# Designing an antibody Fv against a MarR family regulator

The target is a DNA-binding MarR family transcriptional regulator from Alphaproteobacteria.

Target sequence: MIEPLYQAVQQTRPLLRHITGAVEAGLDETGLTVGLRAILEGLLLTGEASLPELTARLQLKRQFVHKMLGEGQEKSLVEALPHPRRKNGHHYRLSPQGRNLIEEIRARELRAMATFAQGFSSREIAAFIRVQAALNGFFRDMAGR

Starting Fv, numbered sequentially along each chain: VH: EVQLVQSGAEVKKPGASVKVSCKASGYKITKSDLYWVRQAPGQGLEWIGEILGGGSVTNFNEKFKSRATLTVDTSTSTAYLELSSLRSEDTAVYYCARSFFAAYWGQGTLVTVSS VL: DIQMTQSPSSLSASVGDRVTITCKASQNVGSVVAWFQQKPGKAPKGLIRSASSLLSGVPSRFSGSGSGTDFTLTISSLQPEDFATYYCQQDRTSPLTFGQGTKVEIK

All structures and binding effects here are computed, not measured.

## Heavy-chain loops and their light-chain neighbours

Is the design with G to F at heavy position 54 a stronger binder?

Prediction: Yes, stronger. The glycine in CDR-H2 has no stable contact with the target, whereas the phenylalanine rests against target A25. Heavy K31 also gains a salt bridge to target D28. Covering a small nonpolar patch with a ring probably accounts for the gain, and this design becomes the baseline.

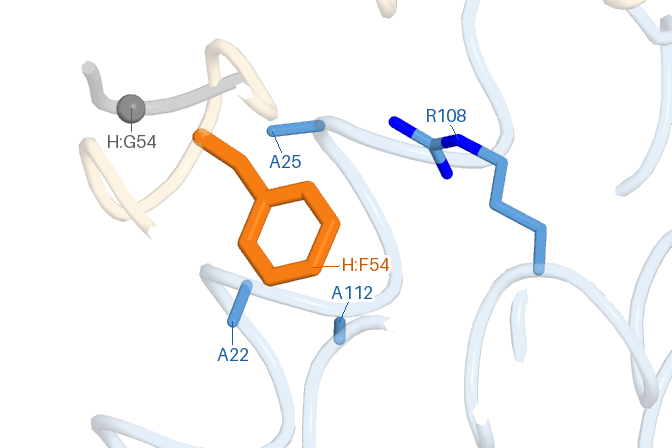
G to F at heavy position 54, with the old side chain gray, the new one orange, and target A22, A25, R108 and A112 blue. In every panel, a dashed line is a polar contact in that particular model; only those that persist from model to model count as bonds in the text.

Can R to M at light position 49 be regarded as beneficial for engaging the target?

Prediction: No, it is highly detrimental. This framework arginine forms a salt bridge with target E104, which the uncharged methionine only grazes. Light V32 also loses its contact with target E104, and light S52 its hydrogen bond to target N100. The charge pair seems to steady its surroundings, and the arginine stays.

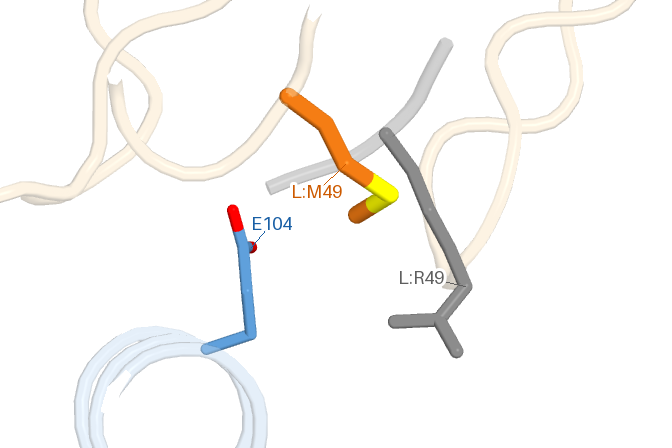
R to M at light position 49, beside target E104.

Does L to D at light position 96 compromise recognition of the target?

Prediction: Yes, severely. The CDR-L3 leucine lies against target R111, and aspartate replaces that contact with a salt bridge. Heavy F100 shifts too, leaving target I105 and meeting target A107 and R111. A new charge pair looks attractive, but stripping water from a carboxylate may cost more than the pairing returns. The baseline keeps leucine.

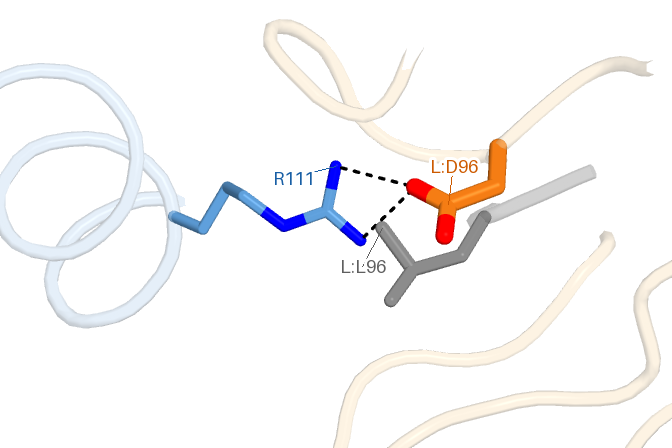
L to D at light position 96, beside target R111.

How, does L to E at heavy position 52 change binding?

Prediction: It erodes binding sharply. The CDR-H2 leucine sits against target A112. With glutamate the complex has no reliable modelled arrangement, so new contacts cannot be read. A charge is plausibly a poor partner for alanine's methyl group, and the mutation is dropped.

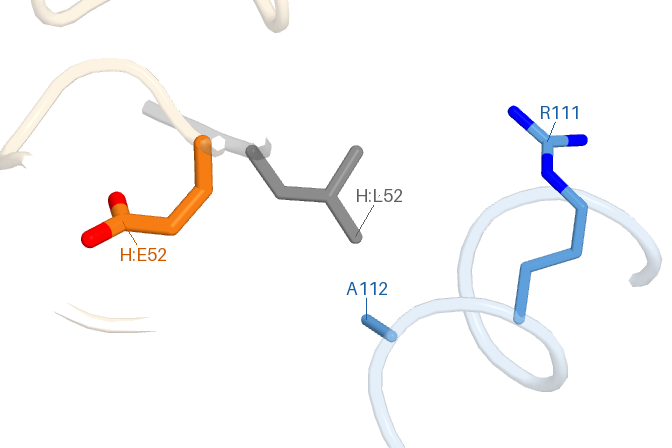
L to E at heavy position 52, overlaid on the baseline pose near target R111 and A112.

Is the Fv a stronger binder with E to D at heavy position 50, L to V at heavy 52, F to Y at heavy 100 and T to S at light 93?

Prediction: No, it is much weaker. In the baseline, heavy E50 pairs with target R111, heavy L52 meets target A112, and heavy F100 lies against target E104, I105 and R108. Light T93 only brushes target R111. The variant cannot be placed with confidence. Shorter side chains or the added hydroxyl could be responsible, but none is tested alone, and all four mutations are discarded.

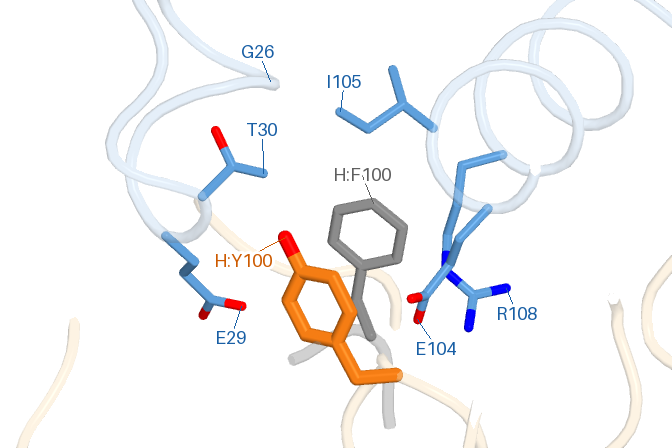
F to Y at heavy position 100, among target residues including E104, I105 and R108.

## Around the target helix bearing N100 and R111

Can F to N at heavy position 101, together with S to R at light 31, V to A at light 32 and S to P at light 50, be considered beneficial?

Prediction: No, the combination is detrimental. Light R31 gains a salt bridge to target E103 but approaches the like charge of target R99. Light A32 gives up valine's contacts with target E103, E104 and A107, and light P50 loses serine's hydrogen bonds to target N100 and E104. Heavy N101 lacks the ring's packing against target E29 and T30. Together these costs appear to outweigh the new pairing, so the baseline stands.

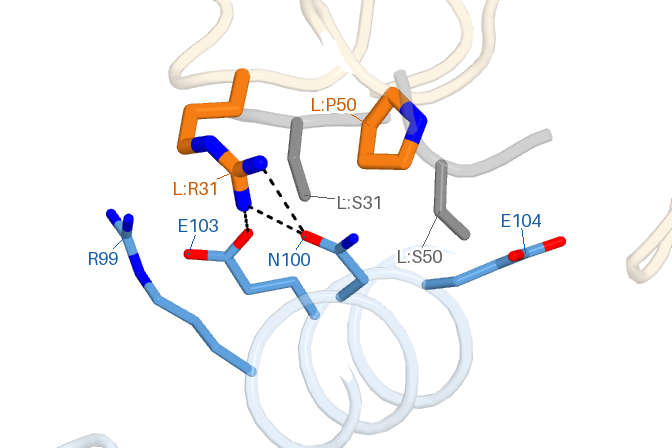
S to R at light position 31 and S to P at light position 50, with target R99, N100, E103 and E104.

Does D to S at light position 91 compromise recognition?

Prediction: No, recognition improves. The CDR-L3 aspartate holds a negative charge close to target E104. Serine removes that charge while preserving the backbone hydrogen bond to target R111. Relief of repulsion is the likely benefit, even though heavy F100 loses its packing with target R108, and light R92 with target A107. This is the new baseline.

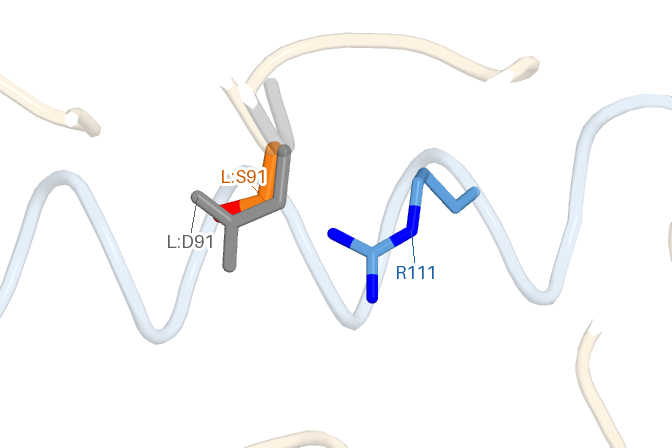
D to S at light position 91, beside target R111.

What does R to S at light position 92 do to binding?

Prediction: It leaves binding about as is. Either residue at this CDR-L3 position only skims target A107 and R111, so the arginine probably has little to lose. A new contact between light S94 and target R111 brings no clear gain, and the baseline is unchanged.

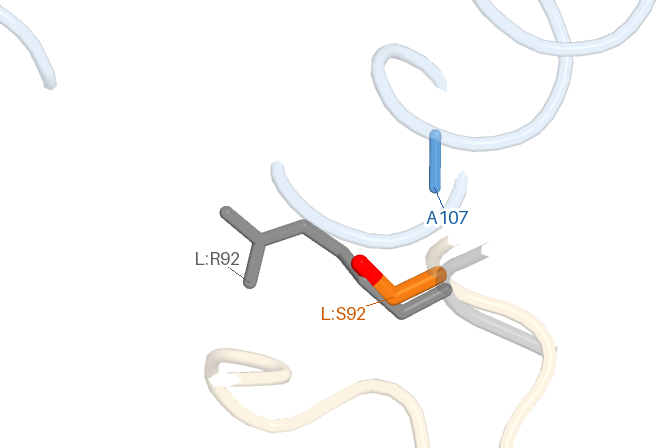
R to S at light position 92, near target A107.

Do we get a stronger binder from S to N at heavy position 32, G to N at heavy 53, S to N at light 31 and L to F at light 96?

Prediction: No, a weaker one. Heavy N32 still hydrogen-bonds to target E29, and heavy N53 remains at the fringe of target R108. Light N31 keeps bonds to target N100 and E103, the latter now only through its backbone, while light F96 still leans on target R111. Such similar contacts do not clearly explain the decline. None of these mutations is kept.

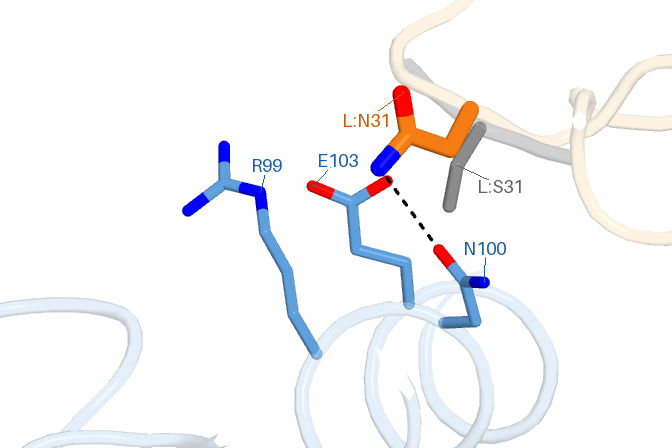
S to N at light position 31, with target R99, N100 and E103.

Can S to V at light position 31 be regarded as beneficial?

Prediction: No, it is inconsequential. Valine in CDR-L1 loses serine's side-chain hydrogen bonds to target N100 and E103, but nestles against both and retains the backbone bond. New hydrogen bonds from light S50 to target E104 and from light S53 to target N100 may compensate. Serine stays.

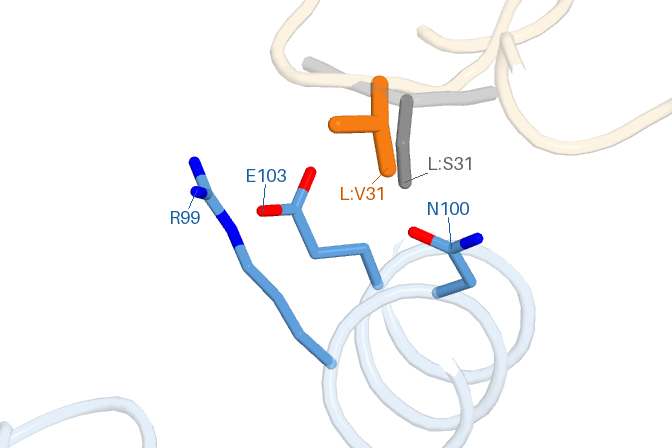
S to V at light position 31, with target R99, N100 and E103.

## The rim of the interface and the heavy-chain loops

Does K to G at heavy position 31 compromise recognition?

Prediction: No, recognition is essentially unaffected. The CDR-H1 lysine forms a salt bridge with target D28, and glycine offers no lasting contact in its place. Water may compete well enough to make this pair worth little. The baseline retains lysine.

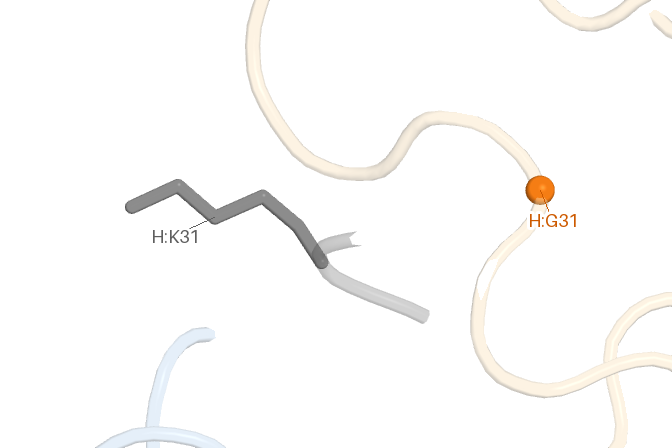
K to G at heavy position 31, with the earlier binder overlaid on the new pose and no target residue near enough to draw.

How does binding change with L to I at heavy position 52, F to M at heavy 101, G to R at light 30 and R to S at light 92?

Prediction: The set boosts binding. Heavy I52 preserves the nonpolar contact with target A112. Heavy M101 fits against target T30 and L101, where phenylalanine met target E29. Light R30 lies along target E103, which glycine hardly reached, and light S92 remains peripheral. Heavy F100 also regains target R108, and light S94 meets target R111. Fuller packing is a reasonable explanation, though no single mutation can take the credit. All four enter the baseline.

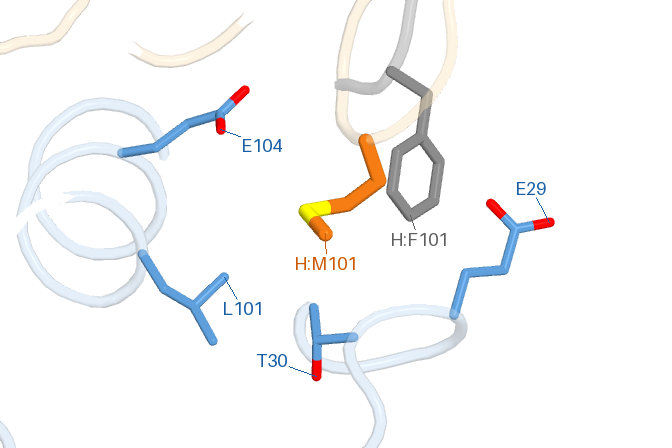
F to M at heavy position 101, with target E29, T30, L101 and E104.

Is the design with S to V at light position 94 a stronger binder?

Prediction: No, it binds about as well. Both side chains rest on target R111 from CDR-L3, and the extra nonpolar bulk finds no new partner. Serine is retained.

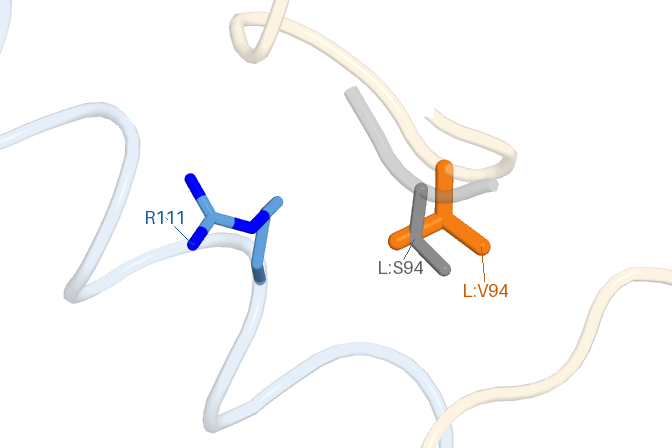
S to V at light position 94, beside target R111.

Can G to A at heavy position 53 be called beneficial for engaging the target?

Prediction: No, it makes little difference. Like glycine, alanine at this CDR-H2 position scarcely reaches target R108. Heavy M101 picks up target E29 while heavy N59 loses its hydrogen bond to target T115, changes that may offset each other. Glycine stays.

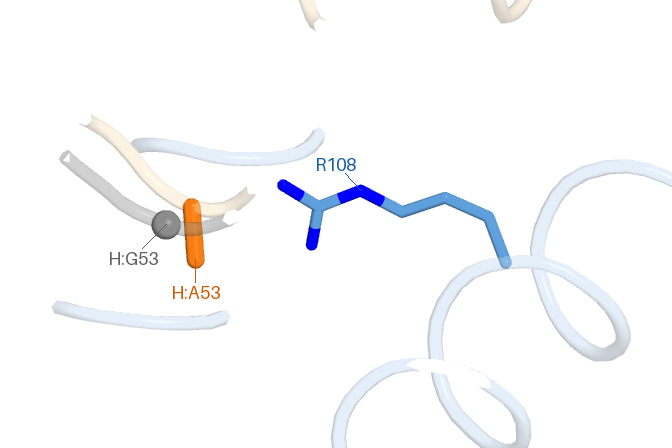
G to A at heavy position 53, near target R108.

Does A to S at heavy position 102 compromise recognition?

Prediction: No, recognition is much the same. Neither residue at this CDR-H3 position keeps a contact with the target, so the added hydroxyl apparently has nothing to contribute. The mutation is not carried forward.

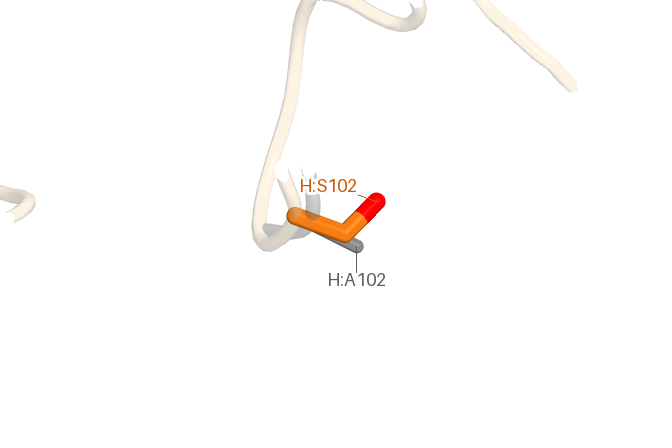
A to S at heavy position 102, with no target residue close enough to show.

What happens to binding with G to A at heavy position 55, S to G at heavy 56, A to N at heavy 103 and S to N at light 91?

Prediction: Binding strengthens. Heavy A55 just brushes target A112, while heavy positions 56 and 103 have no stable target contact before or after. Light N91 remains neutral and keeps the backbone bond to target R111. The clearest change is indirect, as heavy F54 adds contacts with target G26, R108 and A112. Meanwhile heavy N59 loses its bond to target T115, and light S94 its packing with target R111. CDR-H2 may be settling so that the ring seats better, but the four mutations cannot be separated. All are kept.

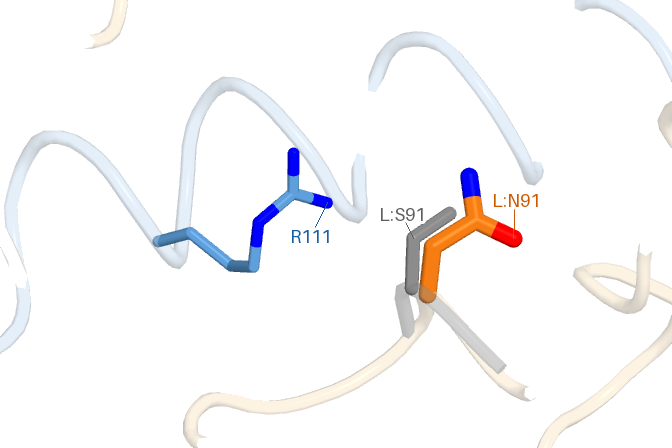
S to N at light position 91, beside target R111.

## The whole interface

This last design is the best overall. It is predicted to bind far better than the starting Fv, with a confidently modelled interface.

Final sequence: VH: EVQLVQSGAEVKKPGASVKVSCKASGYKITKSDLYWVRQAPGQGLEWIGEIIGFAGVTNFNEKFKSRATLTVDTSTSTAYLELSSLRSEDTAVYYCARSFMANYWGQGTLVTVSS VL: DIQMTQSPSSLSASVGDRVTITCKASQNVRSVVAWFQQKPGKAPKGLIRSASSLLSGVPSRFSGSGSGTDFTLTISSLQPEDFATYYCQQNSTSPLTFGQGTKVEIK

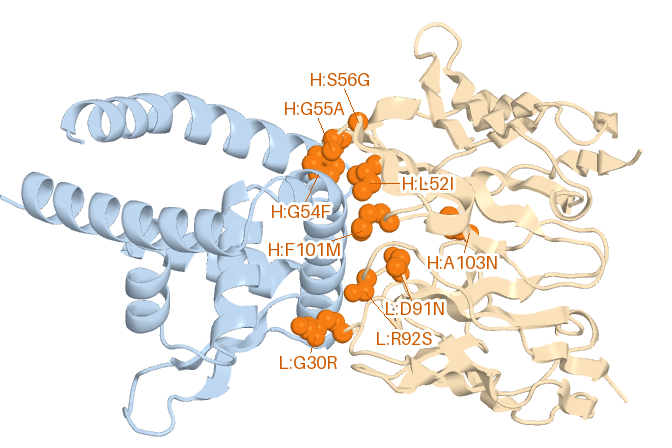
The final complex, with the target pale blue, the binder pale orange, and side chains that differ from the start as orange spheres.

So what does this target want from a binder? The predictions favor nonpolar packing framed by complementary charges. On the heavy chain, that means an aromatic ring at 54 against target A22, A25 and G26, and leucine or isoleucine at 52 against target A112. The best design also has heavy F100 and M101 around target T30, light V32 on target E103, E104 and A107, and light L96 along target R111.

Among the charges, light R49 opposite target E104 has the most direct support. Heavy D33, E50 and R98 pair with target R108, R111 and E29 respectively, though none is tested alone. Light position 91 does better with a neutral polar side chain, and light S31, S50 and S52 supply hydrogen bonds around target N100. Heavy positions 31, 53 and 102 and light positions 31, 92 and 94 tolerate the single mutations tried.

The predictions argue against removing the positive charge at light 49, and against acids at heavy 52, light 91 or light 96, even where a new salt bridge is on offer.